# A nanobody against a fungal SnoaL-like domain

The surface covered by this nanobody lay on a SnoaL-like domain-containing protein from Sordariomycetes. It took in the side of a helix, a hydrophobic patch on neighbouring strands, a loop bearing lysine and asparagine, and the C-terminal tail.

Target sequence: MDGSYSVQCPQDQSVHPDIVSFLQSFYSVSDTPGETEKYVDMFTEDATFVLASKKAAGHSEITTLRQGMWEAVASRKHQLFQIFPFGKGSDEVMLYGTVALQLKNGGSAEIDWAARAELVRSAAGGNYRFKYYQVYLDTGAAAAYKK

Starting nanobody sequence: QVQLQESGGGLVAAGGSLRLSCAASGNSISGYLMGWYRQAPGKERELVASIFVDGDTIYADSVKGRFTISRDNAKNTVYLAMASLKPEDTAVYYCAAKPEEGRLLFILIGNPFDYWGQGTQVTVSS

Structure prediction before any mutation:
Amino acid sequence: MDGSYSVQCPQDQSVHPDIVSFLQSFYSVSDTPGETEKYVDMFTEDATFVLASKKAAGHSEITTLRQGMWEAVASRKHQLFQIFPFGKGSDEVMLYGTVALQLKNGGSAEIDWAARAELVRSAAGGNYRFKYYQVYLDTGAAAAYKK
Amino acid sequence: QVQLQESGGGLVAAGGSLRLSCAASGNSISGYLMGWYRQAPGKERELVASIFVDGDTIYADSVKGRFTISRDNAKNTVYLAMASLKPEDTAVYYCAAKPEEGRLLFILIGNPFDYWGQGTQVTVSS
């Protein structure tokens, strides 16, 4: 009944359920104010995070990028649509969705995004983490922002 | 390549008005996202107002309706008109600039401003 972060997966089970659970957890943490240590720990220590034109490498830079995400934003909520694996059983996936933002100035925005993720886990049955996470979105989309 | 110099700060009684100016040199601001930030003692620097190349603006809730950011590209200058000032508005005010890369990127990742002025003190007495 928790419809938060529901996502459509291929019916042929080509995406591991633990990857789906990891991604759902990631966006839940992403949308929670604070939680910076938990957020950053979802990336490997040598991970690359790219948000549009901005690149962060490693936990220190990802921490800084995460903190900046809340400078103008009062609240945010991702919606996930579909996940596409790079072949059956791959630890590389793409997914897309939206994010709704409420701004501290009283405005709002809704943004379409797509992402590519390369995931790793330390052992069979271990937790997934991002090795690479890149978000594609149109920073010039004027209709996304409402005052 | 852009140098910014703020002016117009000072001491003012509560309820009063001030106009801050930010003179730019070294390059035209016509392609730049411009902003005013402030930092009160013991607090983090916070966004006050931003103005985009197309003239659209964003204001902090705490100043909306009281402050107005404007730009004059011919004079290479950005202004912050401050009315109905409160003691809580006491801070050093900084002008900031970056080449405009899209409004959504600014919203998504916060302050990426490349160029900053030295700051001007605004003190509002009770």

All structures and outcomes here came from computation, and none was measured. Residues are numbered sequentially along each chain, without an antibody numbering scheme.

At the start, the binder's CDR3 loop laid leucines and isoleucines against target residues including L51, L103, I111 and Y145, while CDR2 reached toward target N105 and K147. Each trial mutated the binder and was compared with the template, meaning the best design up to that point.

## The edges of the binding loops

In trial 1, there was reason to expect that K98A strengthened binding. This CDR3 lysine had sat near target K54, and alanine made no lasting contact, so the likely benefit was relief of repulsion between positive charges. CDR2 also gained hydrogen bonds to target Y145 and N105. K98A entered the template.

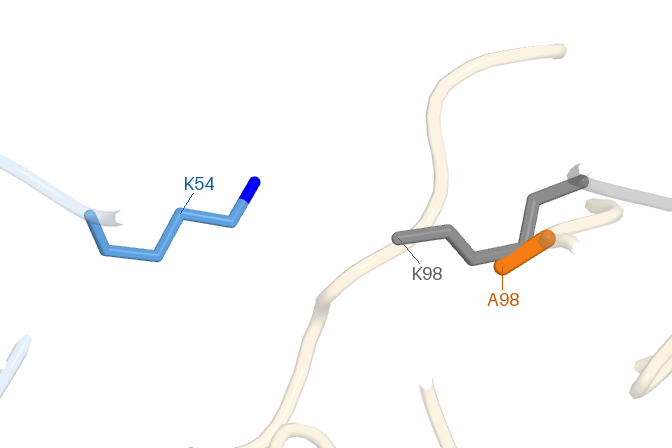
K98A beside target K54, with the old side chain in gray, the new one in orange and the target's residues in blue. Each close-up shows one of several predicted models, with close polar atoms joined by dashes; the text counts only contacts that most of the models share.

Trial 2 combined F52L in CDR2 with G102R in CDR3, and the predicted binding outlook was positive. Position 52 only grazed target Y145 before and after, and position 102 had no steady partner, so their contacts did not explain the gain. Elsewhere, binder N111 acquired a backbone hydrogen bond to target K54. Both mutations were kept.

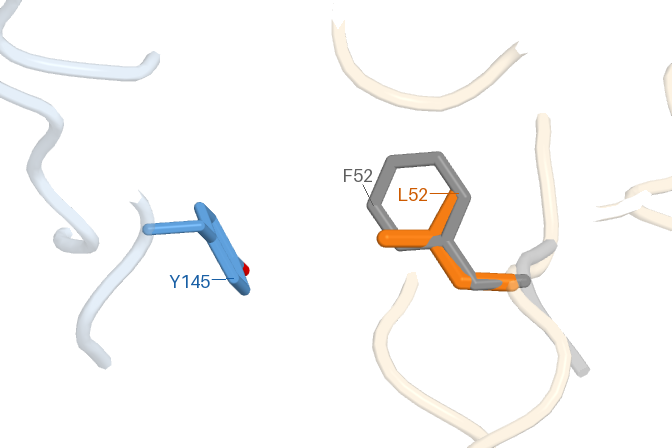
F52L with target Y145.

## CDR3 at the helix, CDR2 at the loop and tail

Trial 3 tested N111F in CDR3, and predicted binding went down. Asparagine had made backbone hydrogen bonds to target K54 and E71, whereas phenylalanine hardly reached either. Because backbone bonds depend on how a loop sits, the ring may have shifted this stretch. The template was unchanged.

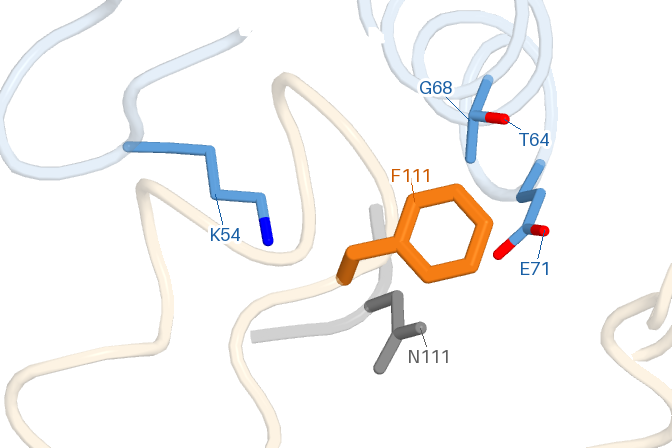
N111F among target K54, T64, G68 and E71.

All told, the trial 4 variant, D56Y with N111Q, was predicted to bind much more weakly. In CDR2, D56 had formed a salt bridge with target K147 and a hydrogen bond to Y145, while tyrosine merely rested against target N105. Glutamine at 111 lost the backbone bonds to target K54 and E71. Either loss could have mattered, and both mutations were dropped.

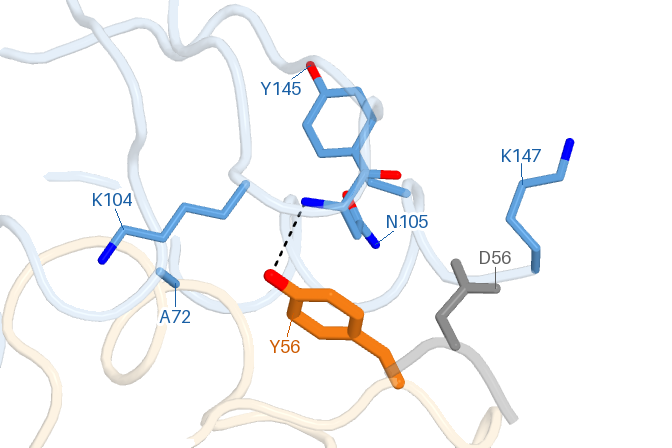
D56Y with target A72, K104, N105, Y145 and K147.

Trial 5 considered D56W alone, which worsened predicted binding. Tryptophan spread across target N105, G107, Y145, K146 and K147, but gave up the aspartate's salt bridge and hydrogen bond. Broader contact apparently could not replace polar pairing here, and D56 stayed.

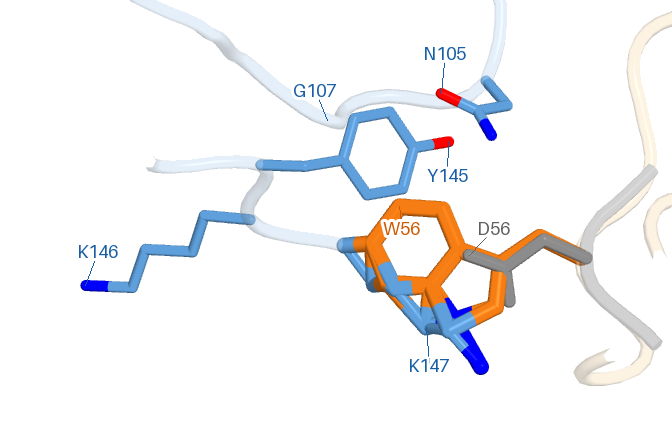
D56W with target N105, G107, Y145, K146 and K147.

In trial 6, there was reason to expect that I58Q with Y59L, both in CDR2, weakened binding greatly. I58 had bridged target A72 and N105. Glutamine kept A72 and hydrogen-bonded to the backbone of target E71, but left N105, while position 59 lost its faint touch on target K104. Framework residue Y37 also lost its hold on target E71, suggesting a wider disturbance. The pair was discarded.

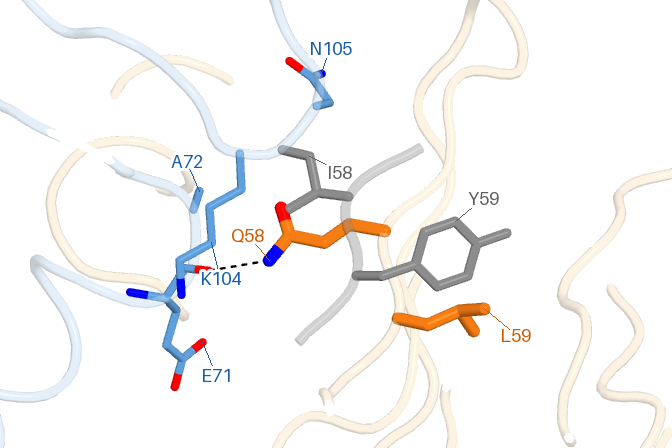
I58Q and Y59L with target E71, A72, K104 and N105.

For trial 7, I109D with N111Y in CDR3, the predicted outlook was strongly negative. I109 had nestled against target L51, K54, L65 and M69. Aspartate gained a salt bridge to K54 but lost M69 and placed a charge beside leucines, where shedding water was probably costly. Tyrosine at 111 packed against target G68 and E71 and hydrogen-bonded to E71, while binder Y37 lost that partner. Neither mutation was retained.

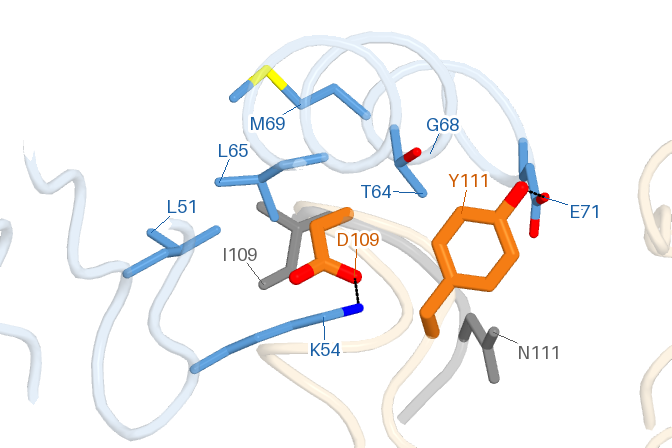
I109D and N111Y with target L51, K54, T64, L65, G68, M69 and E71.

Trial 8 paired D56T with N111Q, and predicted binding fell sharply. Threonine only brushed target N105, losing the bonds to Y145 and K147, and glutamine again lacked the backbone bonds to target K54 and E71. Since trial 4 shared N111Q, the damage could not be assigned to threonine alone. The template stood.

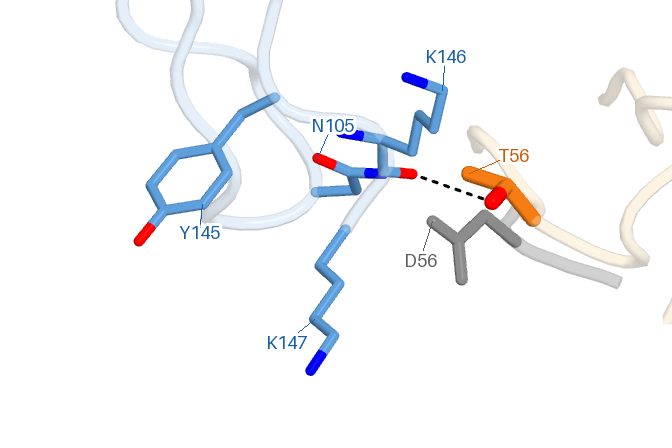
D56T with target N105, Y145, K146 and K147.

## CDR3 between the helix and the tail

All told, the G110L variant of trial 9 was modelled to bind far more weakly. Glycine had made a backbone-to-backbone hydrogen bond with target G68 on the helix. Leucine instead leaned on target E71 and A72, and framework residues Y37 and L47 lost contact with E71. Despite new contacts elsewhere, this close approach seemed to leave little room for a side chain. G110 remained.

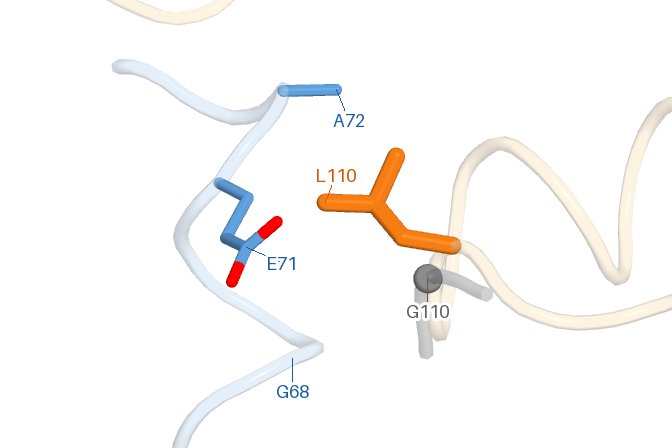
G110L with target G68, E71 and A72.

Trial 10 considered R103L with L104W, which improved predicted binding. Binder position 103 skimmed target Y145 with either side chain. At 104, leucine had touched target T139 and A141, whereas tryptophan covered T139, A143, A144 and Y145. The broad ring plausibly suited this alanine-rich stretch, although the two mutations were not separated. Framework E44 also gained a hydrogen bond to target T64, and binder D56 switched its hydrogen bond from target Y145 to N105. Both mutations joined the template.

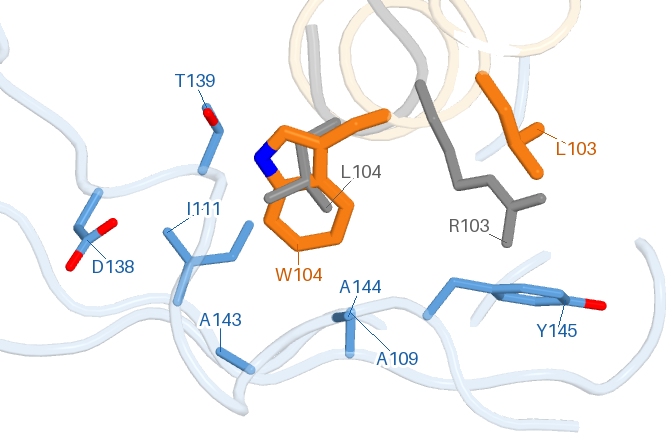
L104W and R103L with target A109, I111, D138, T139, A143, A144 and Y145.

In trial 11, there was reason to expect that G110K made binding far weaker. In the template, the glycine now made a backbone hydrogen bond to target K54. With lysine, no reliable pose emerged, so new contacts could not be read. As with leucine, crowding or lost backbone flexibility was a plausible cause, and glycine was kept.

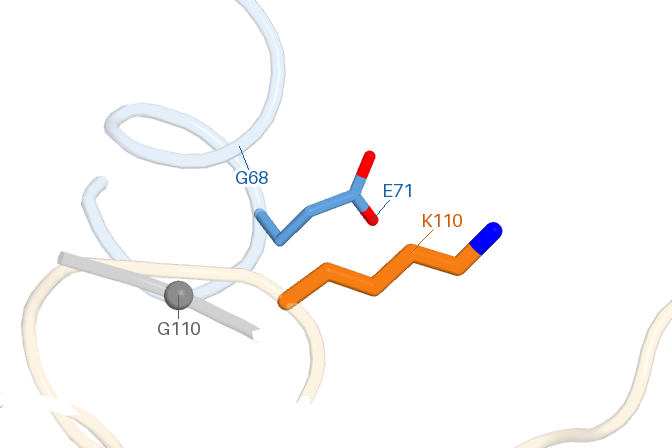
G110K with target G68 and E71.

## Around the target's terminal lysine and tyrosine

Trial 12 introduced L52E with D56S, and the predicted outlook was positive. Leucine had scarcely met target N105, but glutamate hydrogen-bonded to it and formed a salt bridge with target K147. Serine gave up the aspartate's salt bridge and its bond to N105, yet hydrogen-bonded to K147. The acid's job thus appeared to pass from position 56 to 52, which need not mean that serine would have helped alone. Both were carried forward.

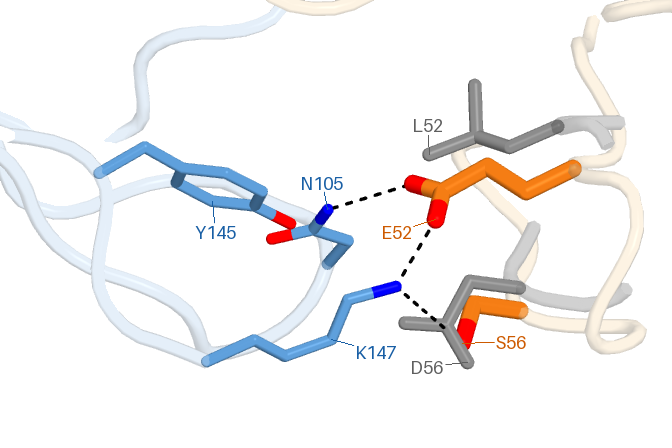
D56S and L52E with target N105, Y145 and K147.

Trial 13 made D54E in CDR2 and L103V in CDR3, and predicted binding declined. Binder D54 had formed a salt bridge with target K147, but glutamate found no stable partner despite carrying the same charge. Valine lost the leucine's packing on target Y145. One side chain may have been too long and the other too short. Neither was adopted.

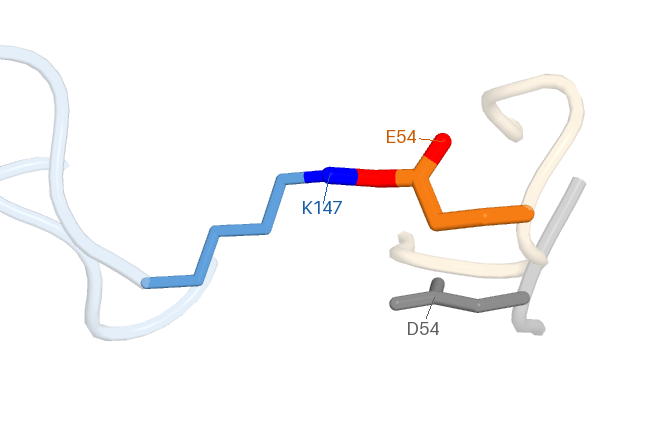
D54E with target K147.

All told, the trial 14 variant, D54L with N111R, was predicted to bind much more weakly. Leucine only grazed target K146, and binder positions 52, 54 and 56 all lost their bonds to target K147. Arginine preserved the backbone bonds at 111 and added a salt bridge to target E71, which apparently could not compensate. The template was unchanged.

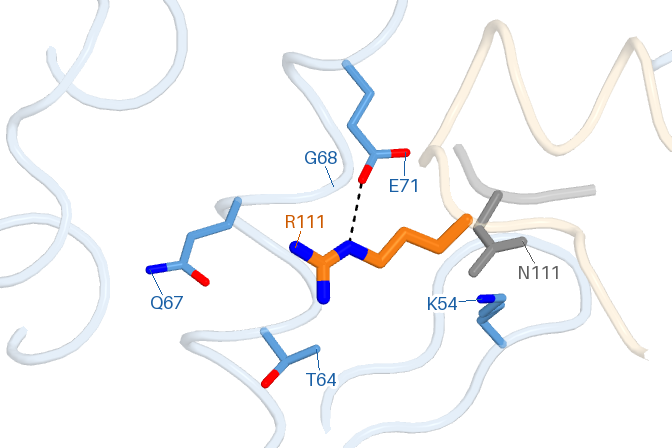
N111R with target K54, T64, Q67, G68 and E71.

## Hydrophobic contacts of both loops

Trial 15 considered D54E with L108G, which greatly worsened predicted binding. Glutamate again missed target K147. In CDR3, L108 had packed against target I111 and T139, whereas glycine made only marginal contact with target L101 and I111. Binder W104 lost several contacts too, suggesting that the leucine had helped to brace it. Both mutations were rejected.

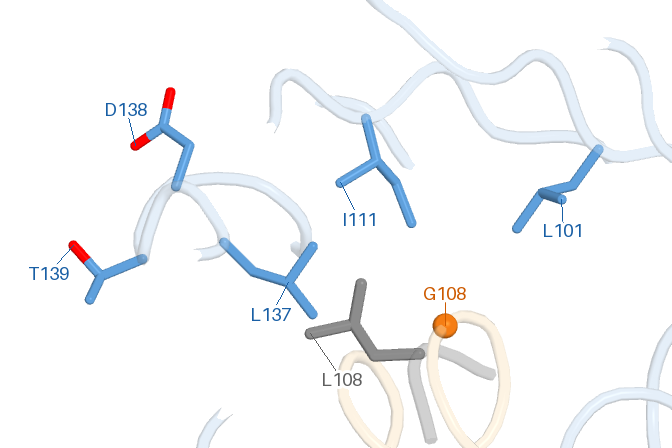
L108G with target L101, I111, L137, D138 and T139.

In trial 16, there was reason to expect that L103G weakened binding severely. The packing on target Y145 vanished, and the nanobody adopted a different pose. Glycine both removes a side chain and loosens the backbone, so it may have unsettled CDR3. Leucine stayed.

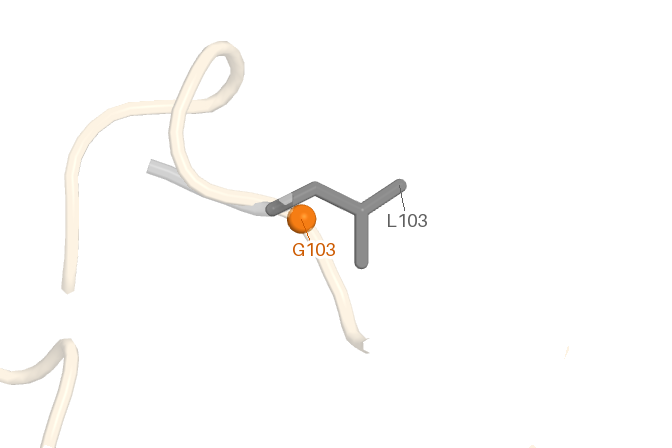
L103G, with the old binder laid onto the new pose and no target residue near enough to be drawn.

For trial 17, I58V, the predicted outlook was negative. Isoleucine had spanned target A72, K104 and N105. Valine, one carbon smaller, kept the latter two but lost A72, suggesting that reach to that residue mattered. I58 was retained.

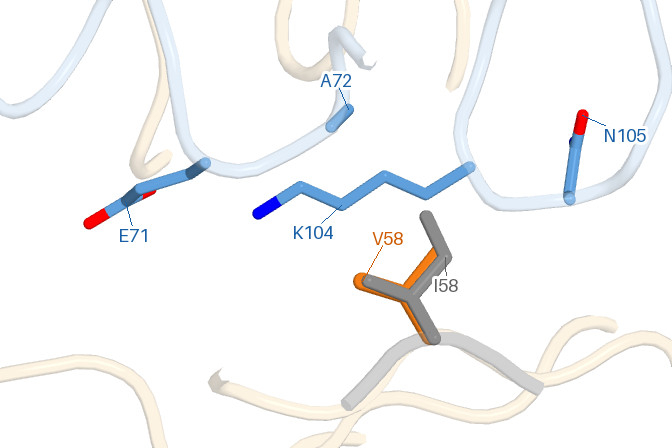
I58V with target E71, A72, K104 and N105.

## The whole interface

The best design was the template from trial 12, which differed from the start by F52E, D56S, K98A, G102R, R103L and L104W. Its predicted binding was far better than the starting design's, and its interface was modelled with confidence.

Final nanobody sequence: QVQLQESGGGLVAAGGSLRLSCAASGNSISGYLMGWYRQAPGKERELVASIEVDGSTIYADSVKGRFTISRDNAKNTVYLAMASLKPEDTAVYYCAAAPEERLWLFILIGNPFDYWGQGTQVTVSS

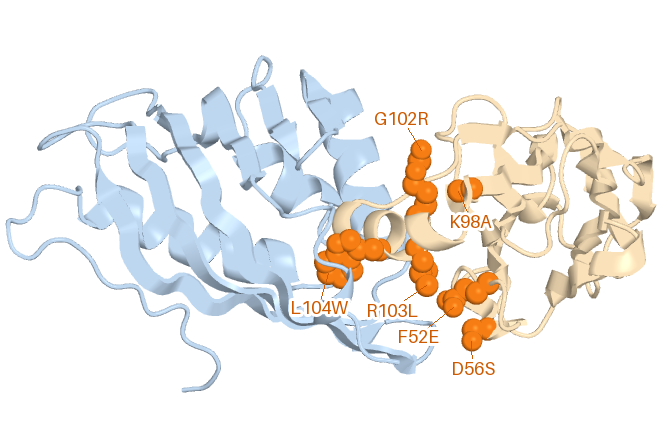
The final complex, with the target in pale blue, the binder in pale orange and side chains that differ from the start as orange spheres.

The predictions favored a hydrophobic CDR3 on the target's strands and tail: leucine at 103 against target Y145, tryptophan at 104 across T139 to Y145, leucine at 108 against target I111, and isoleucine at 109 against target L51 and K54. Beside them, they favored glycine at 110 and asparagine at 111, making backbone bonds to the target, with framework Y37 and L47 against target E71. In CDR2, they favored E52, D54 and S56 around target K147, and isoleucine at 58 spanning target A72 and N105.

The predictions argued against a positive charge at binder position 98, a side chain at 110, aromatic rings at 56 or 111, and shortening the side chains at 58 or 103. Variants that replaced D54, put a charge at 109 or stripped L108 also fared worse, though each carried a second mutation.